Designing a minibinder against a NUDIX domain protein

How does a small helical protein hold on to a surface where greasy side chains, charges and exposed backbone lie side by side? This site on a NUDIX domain-containing protein from a Dehalococcoidia bacterium offers methionine, proline and tyrosine to pack against, interspersed with arginines and glutamates. A binder has to cover the nonpolar patches without stranding a charge.

The target: MALPEGRYCPYCGEGLLREPVDGRDLSEEALKPACRNCGYVHLDAPTPVAGALVERDGEVLLVRPHGAEEFALVGGYPEPYETIEEAAAREVREETGLEVQVERILGSYSCDPMGRNLVLVVCVARVVGGDFRLQEEELAEGGWFALDGLPAWPEGWPLQDVFADHGWEGNR

The starting minibinder, of 65 residues: HKMTLEELQKELDKYIKKVRKASGEEAKKLFEEFEEILDEKGGPEAAALAEELLRKAEMKVLGLS

The two are predicted to dock like this:
Amino acid sequence: MALPEGRYCPYCGEGLLREPVDGRDLSEEALKPACRNCGYVHLDAPTPVAGALVERDGEVLLVRPHGAEEFALVGGYPEPYETIEEAAAREVREETGLEVQVERILGSYSCDPMGRNLVLVVCVARVVGGDFRLQEEELAEGGWFALDGLPAWPEGWPLQDVFADHGWEGNR
Amino acid sequence: HKMTLEELQKELDKYIKKVRKASGEEAKKLFEEFEEILDEKGGPEAAALAEELLRKAEMKVLGLS
């Protein structure tokens, strides 16, 4: 069980505070959450998240998690020591059974959809093996969508920018 | 009174419904309000569990699986 990053000290478990460290005069924008007990200082670095834009024959792989209304790209948080490419490929394999090769990073997208600092990095990948089998415990459905038949997306979501960068204009 | 898992899930569900309809500054404010509830009623253990649940919710909001 991990304590929330930036809220609690990973060593002491105490709440972090935004106040001058060691009495040094810092601007309010420069103040960082710190532990009064042990001196730990939280650096507010964005958390990486990998997305997989998997293409085959002019179609893209989309999945719909249980409880979600919209389709999604396969994705997830990197595990320790993974590159973004490795995380994207692993998530595709775990959720769909497909083996993919990442061909390039399409882009990185700064976002804070729930007020938390994230960077989404999307990989373009192609299928190189495996048998499609949806992980049904987590996913309600999934499959291949033609570019001119993509599901609608809410305005302002990071996926809107991803699709635009890949050459899609949105599908309303 | 410590927040139960059931109470935490209920608060998380309320937050998710609101933030999905919000943008930019509204989303940030809603998150801050949710964290205040966790701090007041849950403490470190509930906050840690909420972190795991929040990461799953972030995936949904991002449009990722």

All structures here were predicted, and each verdict on binding came from computing on those models rather than from an experiment. A script chose changes to the binder, and each variant was compared with the reference, the best design up to that point.

The binder began as three helices and a short tail. Its third helix lay against the target's Tyr77, Pro113, Met114 and Arg116, its second reached the target's Arg7, and the tail made backbone hydrogen bonds with the target's Leu73.

Glu51His replaced a third-helix glutamate that formed a salt bridge with the target's Arg116. The variant ranked about the same. The histidine found no lasting partner, the pose shifted, and the binder's Glu35 lost its bridge to the target's Arg7. The Arg116 bridge from position 51 seemed dispensable here.

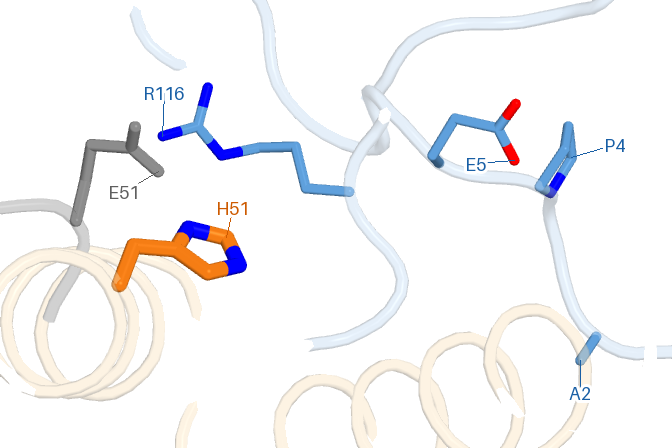
Glu51His, with the old side chain in gray, the new one in orange, and target residues Ala2, Pro4, Glu5 and Arg116 in blue. Dashes in these pictures mark polar contacts in a single prediction; a bond that most other predictions lack is treated as absent in the text.

Ala57Glu + Val61Phe + Leu62Phe altered three third-helix residues that together covered the target's Cys111, Pro113 and Met114. The ranking held level. No dependable pose emerged, so how the larger side chains fitted remained unknown.

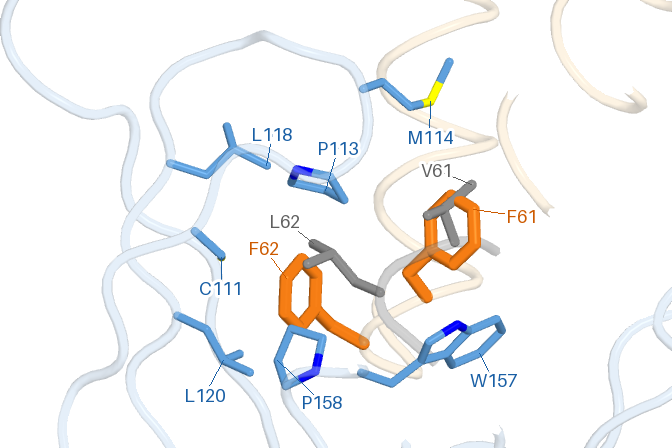
Val61Phe and Leu62Phe overlaid on the earlier pose, near target Cys111, Pro113, Met114 and Trp157.

In Glu35Met + Gly63Asn, the second helix gave up a salt bridge to the target's Arg7, and the tail lost a glycine whose backbone bonded to the target's Leu73. This ranked worse, with no reliable pose. Glycine allows backbone shapes that the tail may have needed, but the two changes were not separated.

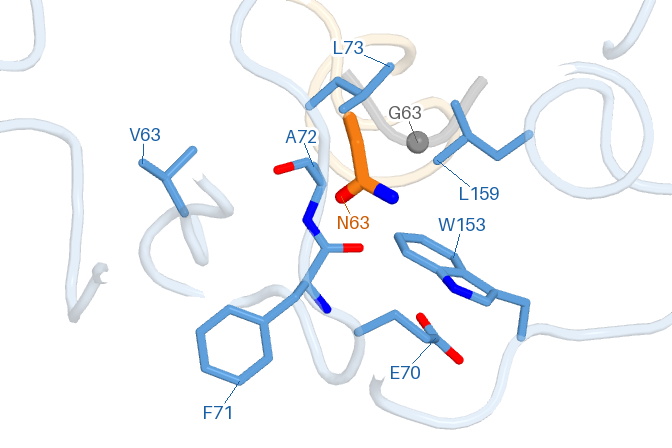
Gly63Asn overlaid on the earlier pose, near target Phe71, Ala72 and Leu73.

Ala27Lys + Ala57Phe enlarged one alanine that grazed the target's Pro113 and another that rested on its Met114. The variant ranked alongside the reference. Lys27 only brushed the target's Asp112, Pro113 and Gly115, and Phe57 made no consistent contact, so the added bulk apparently found little to grip.

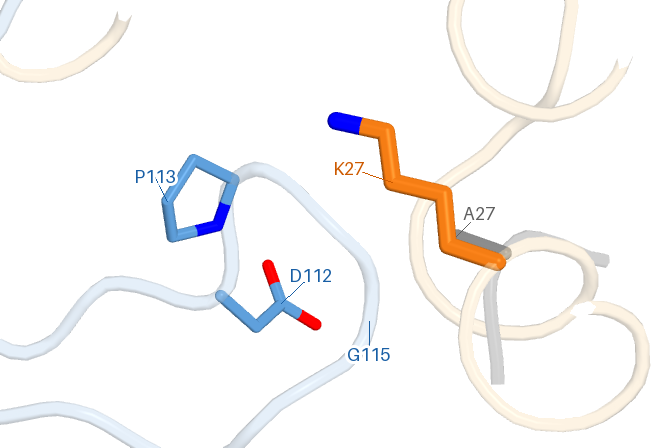
Ala27Lys beside target Asp112, Pro113 and Gly115, with the old binder overlaid on the new pose.

Leu62His exchanged the leucine that packed against the target's Cys111 and Pro113. It ranked worse, and its placement was uncertain. Since phenylalanine here had been part of a neutral variant, the polarity of histidine was a likelier problem than its ring.

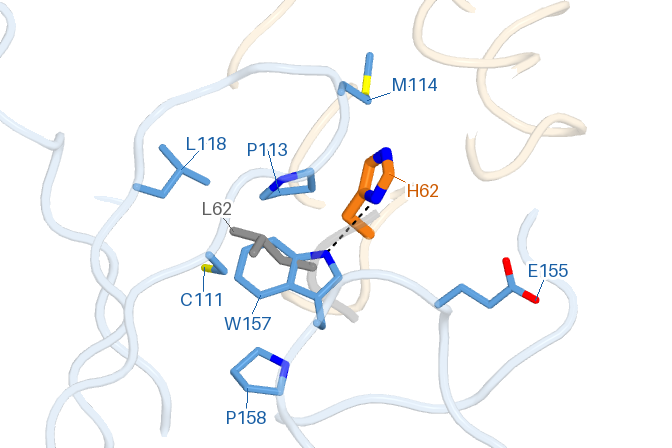
Leu62His among target Cys111, Pro113, Trp157 and Pro158.

Arg20Lys swapped one positive side chain for another at a first-helix position with no regular target contact. The variant ranked far better and became the reference. Lys20 barely reached the target's His66 and Glu138, which hardly explained the gain. Elsewhere, the binder's Lys28 took up packing on the target's Met114 as Tyr15 and Val19 let go, while the binder's Pro44 and Leu54 picked up the target's Gly13 and Pro4. A subtle reseating of the whole binder may have mattered.

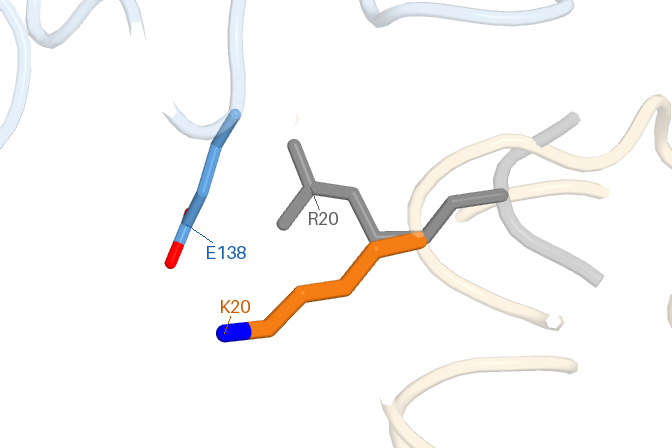
Arg20Lys near target Glu138, with the old binder overlaid on the new pose.

Leu54Tyr, in the third helix, replaced a leucine nestled among the target's Pro4, Met114 and Arg116. It ranked worse. The tyrosine hydrogen-bonded to the backbone of the latter two but left the proline, and the binder's Lys28 and Glu58 stopped packing on that methionine. The new bonds probably failed to repay the disturbed packing.

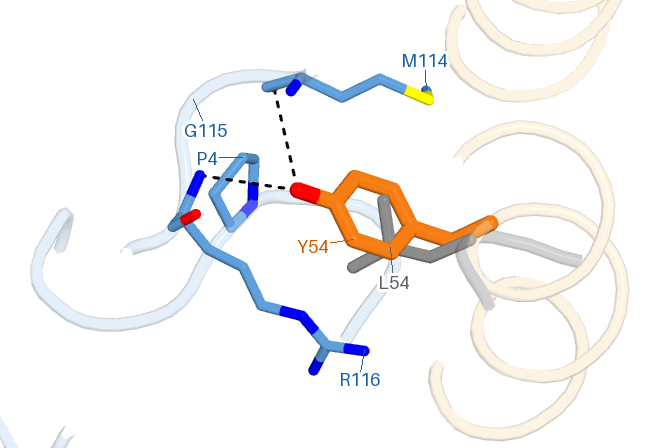
Leu54Tyr with target Pro4, Met114, Gly115 and Arg116.

Glu35Asn + Glu51Asp shortened two side chains, the first then skimming the target's Met1 and Arg7, the second paired with its Arg116. The result ranked far worse. Asn35 hydrogen-bonded to the target's Arg7, while Asp51 lay on its Pro4 without the salt bridge. The packing gained with Arg20Lys vanished and older contacts returned, suggesting a slide back toward the starting arrangement.

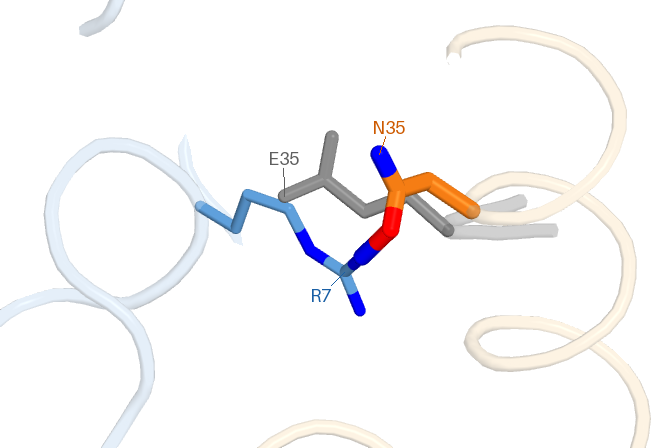
Glu35Asn beside target Arg7, with the old binder overlaid on the new pose.

Leu38Phe + Ala57Gly + Lys60Gln changed residues that respectively grazed the target's Arg7, packed on its Met114 and hydrogen-bonded to its His66 backbone. This variant ranked worse than the reference. Phe38 found no stable contact, Gly57 scarcely met the methionine, and Gln60 merely brushed the target's Ala68. Lost contacts or a helix loosened by glycine could each have contributed.

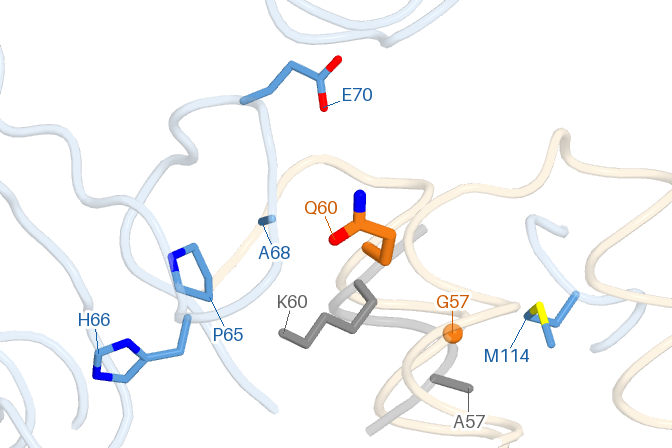
Lys60Gln and Ala57Gly with target His66, Ala68 and Met114.

Ala47Glu put an acid early in the third helix, where alanine had packed on the target's Tyr8. The ranking was essentially unchanged. The glutamate lay against the target's Arg7 without forming a salt bridge, apparently trading one modest contact for another.

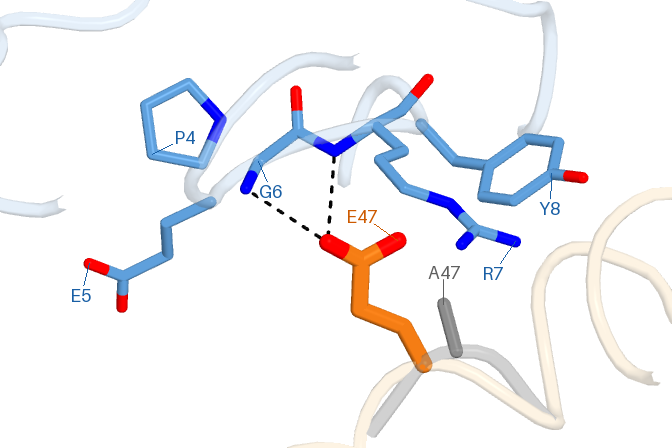
Ala47Glu near target Pro4, Arg7 and Tyr8.

Glu35Arg + Asp39His + Ala57Phe removed two second-helix acids, one near the target's Arg7 and one bridged to it, along with the alanine on its Met114. The variant ranked far worse and had no trustworthy pose. Phe57 had been tolerated before, so suspicion fell on replacing the acids and facing one arginine with another.

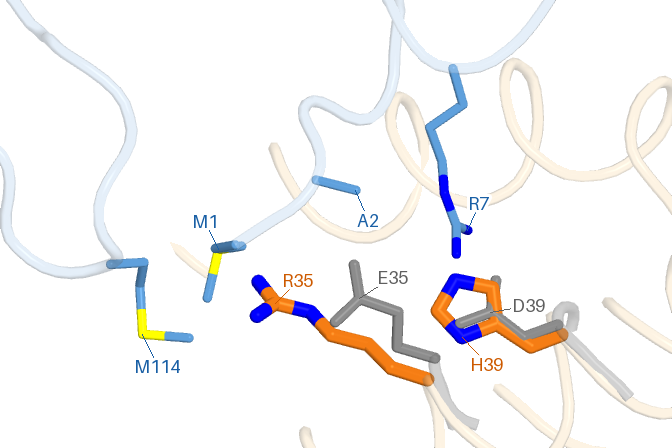
Glu35Arg and Asp39His overlaid on the earlier pose, near target Met1, Ala2 and Arg7.

Leu38Ile + Glu51Arg altered a leucine at the fringe of the target's Arg7 and reversed the charge paired with its Arg116. It ranked far worse, and the binder could not be placed confidently. Histidine at 51 had been harmless, so repulsion was a more plausible cause than the missing bridge, though isoleucine may also have hurt.

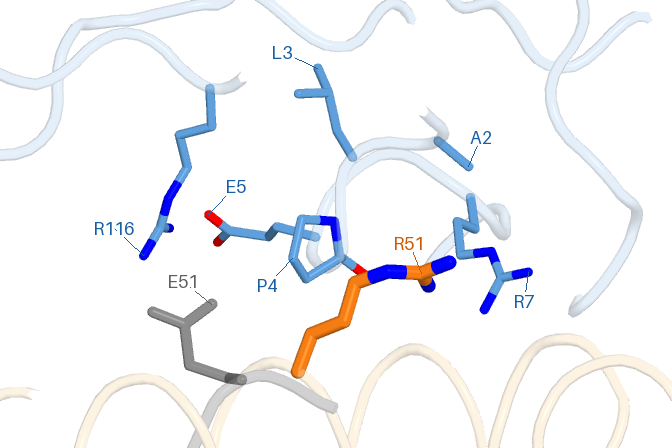
Glu51Arg overlaid on the earlier pose, near target Pro4, Glu5, Arg7 and Arg116.

Lys20Pro + Lys21Ser + Leu64Glu replaced two first-helix lysines lightly touching the region of the target's His66, and the tail leucine on its Leu73. The combination ranked far worse, leaving the pose unresolved. Proline could have broken the helix, and glutamate brought charge to a nonpolar contact.

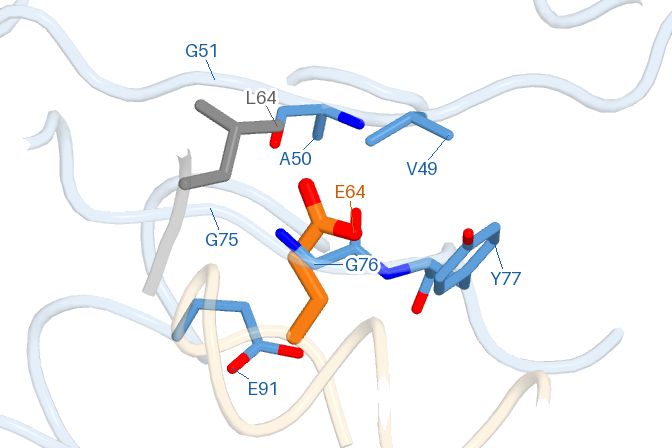
Leu64Glu overlaid on the earlier pose, near target Val49, Gly75, Tyr77 and Glu91.

Ala22His + Glu35Trp + Glu58Gln involved two peripheral residues, near the target's His66 and Arg7 respectively, and a central one. The binder's Glu58 hydrogen-bonded to the target's Tyr77, paired with its Arg116 and packed on its Pro113, Met114 and Leu118. The variant ranked far worse, without a credible pose. Neutralizing so connected a glutamate was a likely cost, although the two bulky newcomers could have shared the blame.

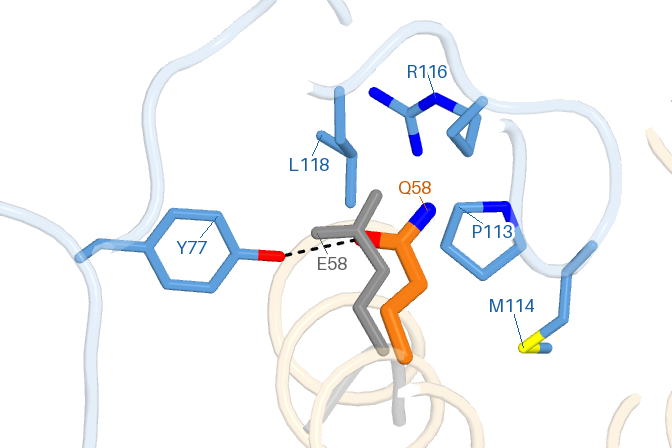
Glu58Gln among target Tyr77, Pro113, Met114, Arg116 and Leu118.

Ser23Gln + Arg55Pro + Ala57Phe changed a loop serine grazing the target's Gly67, an arginine lying on its Tyr77 close to the like charge of its Arg116, and the alanine on its Met114. This ranked far worse and gave no clear pose. Proline lacks the backbone hydrogen a helix needs, so it may have distorted the main binding helix.

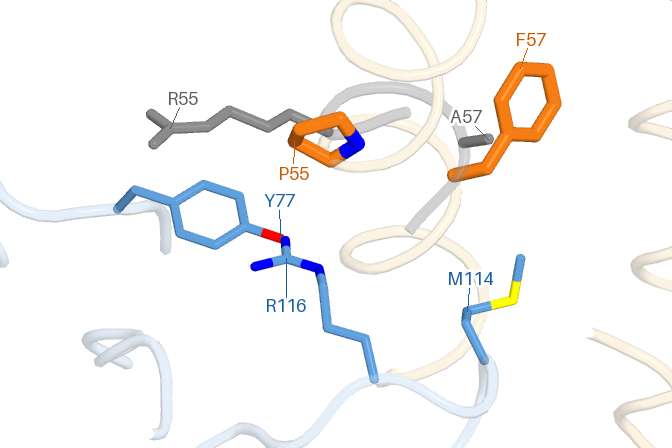
Arg55Pro and Ala57Phe with target Tyr77, Met114 and Arg116.

Ala57Thr + Gly63Asn + Leu64Met replaced the alanine on the target's Met114 and two tail residues that held its Leu73. The variant ranked far worse, with its position in doubt. Both variants carrying Asn63 had now lost ground, consistent with a need for glycine, though neither isolated it.

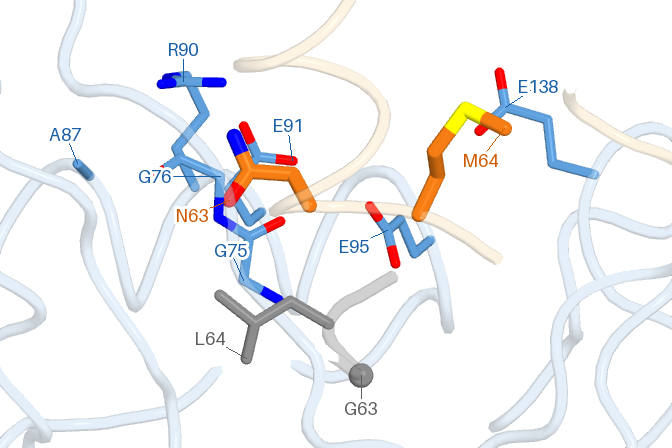
Gly63Asn and Leu64Met overlaid on the earlier pose, near target Gly75, Arg90, Glu91 and Glu95.

Lys21Tyr + Leu64Met changed a lysine that barely met the target's His66 and Gly67, and the leucine on its Leu73. The pair ranked better and was carried forward as the reference. Tyr21 packed against the target's His66, and Met64 against its Gly75, while the binder's Met59 moved from the target's Gly75 and Gly76 to its Val49. Ring-to-ring packing and a more flexible tail side chain were both plausible contributors.

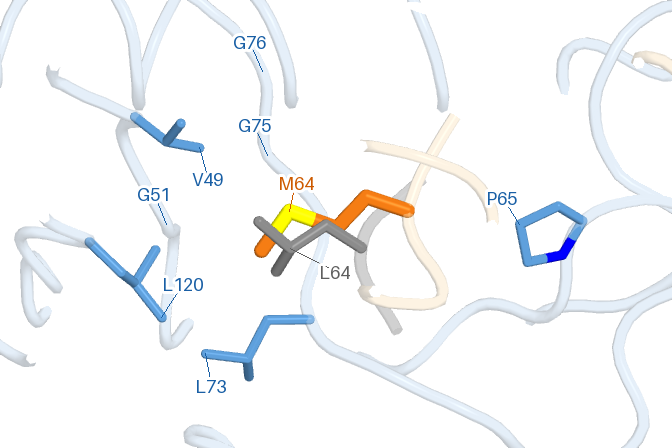
Leu64Met with target Val49, Pro65, Leu73, Gly75 and Leu120.

Glu35Gln + Leu62Asp removed a glutamate that was again bridged to the target's Arg7, and the leucine now against its Pro113 and Pro158. It ranked far worse, and no firm pose was found. Echoing Leu62His, the result suggested that this proline-lined patch disfavored polar groups, though Gln35 may have added to the loss.

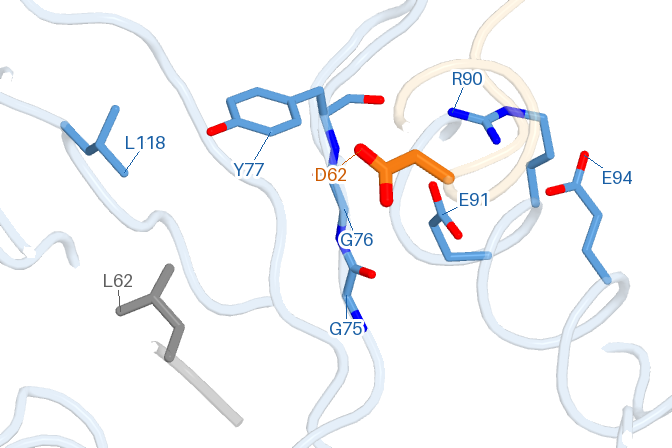
Leu62Asp overlaid on the earlier pose, near target Tyr77, Arg90, Glu91 and Leu118.

Ala22Ser + Glu35Met + Ala47Asp changed an alanine skimming the target's His66 loop, the glutamate paired with its Arg7, and an alanine just touching its Pro4 and Tyr8. The variant ranked better and became the reference. Ser22 stayed peripheral, and Met35 packed on the target's Ala2 and Pro4. Asp47 formed a salt bridge with the target's Arg7 and packed on its Pro4 and Tyr8. Met35 had earlier been part of a worse variant, but here Asp47 may have taken over the charge pairing, freeing position 35 for nonpolar contact.

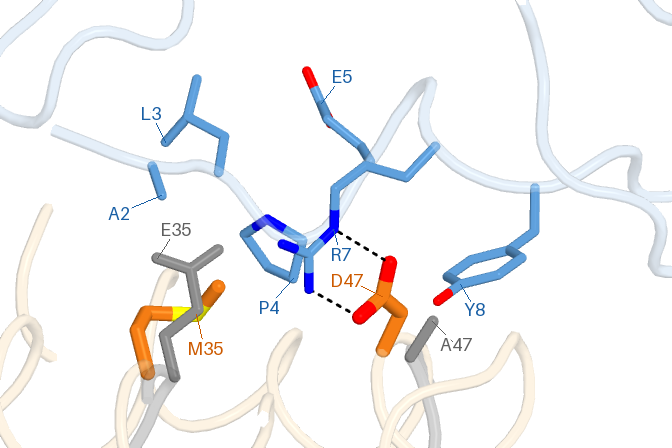
Glu35Met and Ala47Asp with target Ala2, Pro4, Arg7 and Tyr8.

That design was the best overall, carrying Arg20Lys + Lys21Tyr + Ala22Ser + Glu35Met + Ala47Asp + Leu64Met. It ranked far better than the start and had a confidently predicted interface, in which Lys20 now formed salt bridges with the target's Glu137 and Glu138.

Its sequence: HKMTLEELQKELDKYIKKVKYSSGEEAKKLFEEFMEILDEKGGPEADALAEELLRKAEMKVLGMS

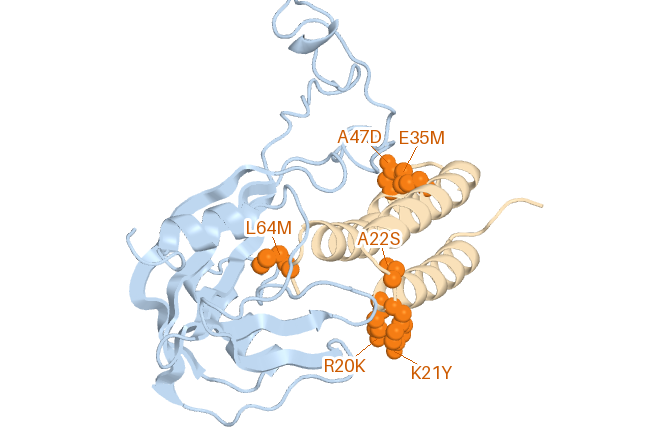
The whole final complex, with the target in pale blue, the binder in pale orange and side chains that differ from the start as orange spheres.

For this target, the predictions favored an unbroken third helix with nonpolar side chains at binder positions 54, 59, 61 and 62, covering the target's Pro4, Val49, Tyr77, Pro113 and Met114. Leucine did better than tyrosine at 54 and histidine at 62, and enlarging the binder's Ala57 brought no gain. The best model kept acids at 51 and 58 for the target's Arg116, and at 39 and 47 for its Arg7, with methionine at 35 against the target's N-terminus. At the other edge, the predictions preferred lysine to arginine at 20, and favored tyrosine at 21 together with methionine at 64, in a tail retaining Gly63 and a Ser65 hydrogen bond to the target's Glu95.

The features to avoid, mostly inferred from combined changes, were new positive charges facing the target's arginines, prolines within the helices, polar groups at 62, an acid at 64, and loss of the binder's Glu58 or Gly63.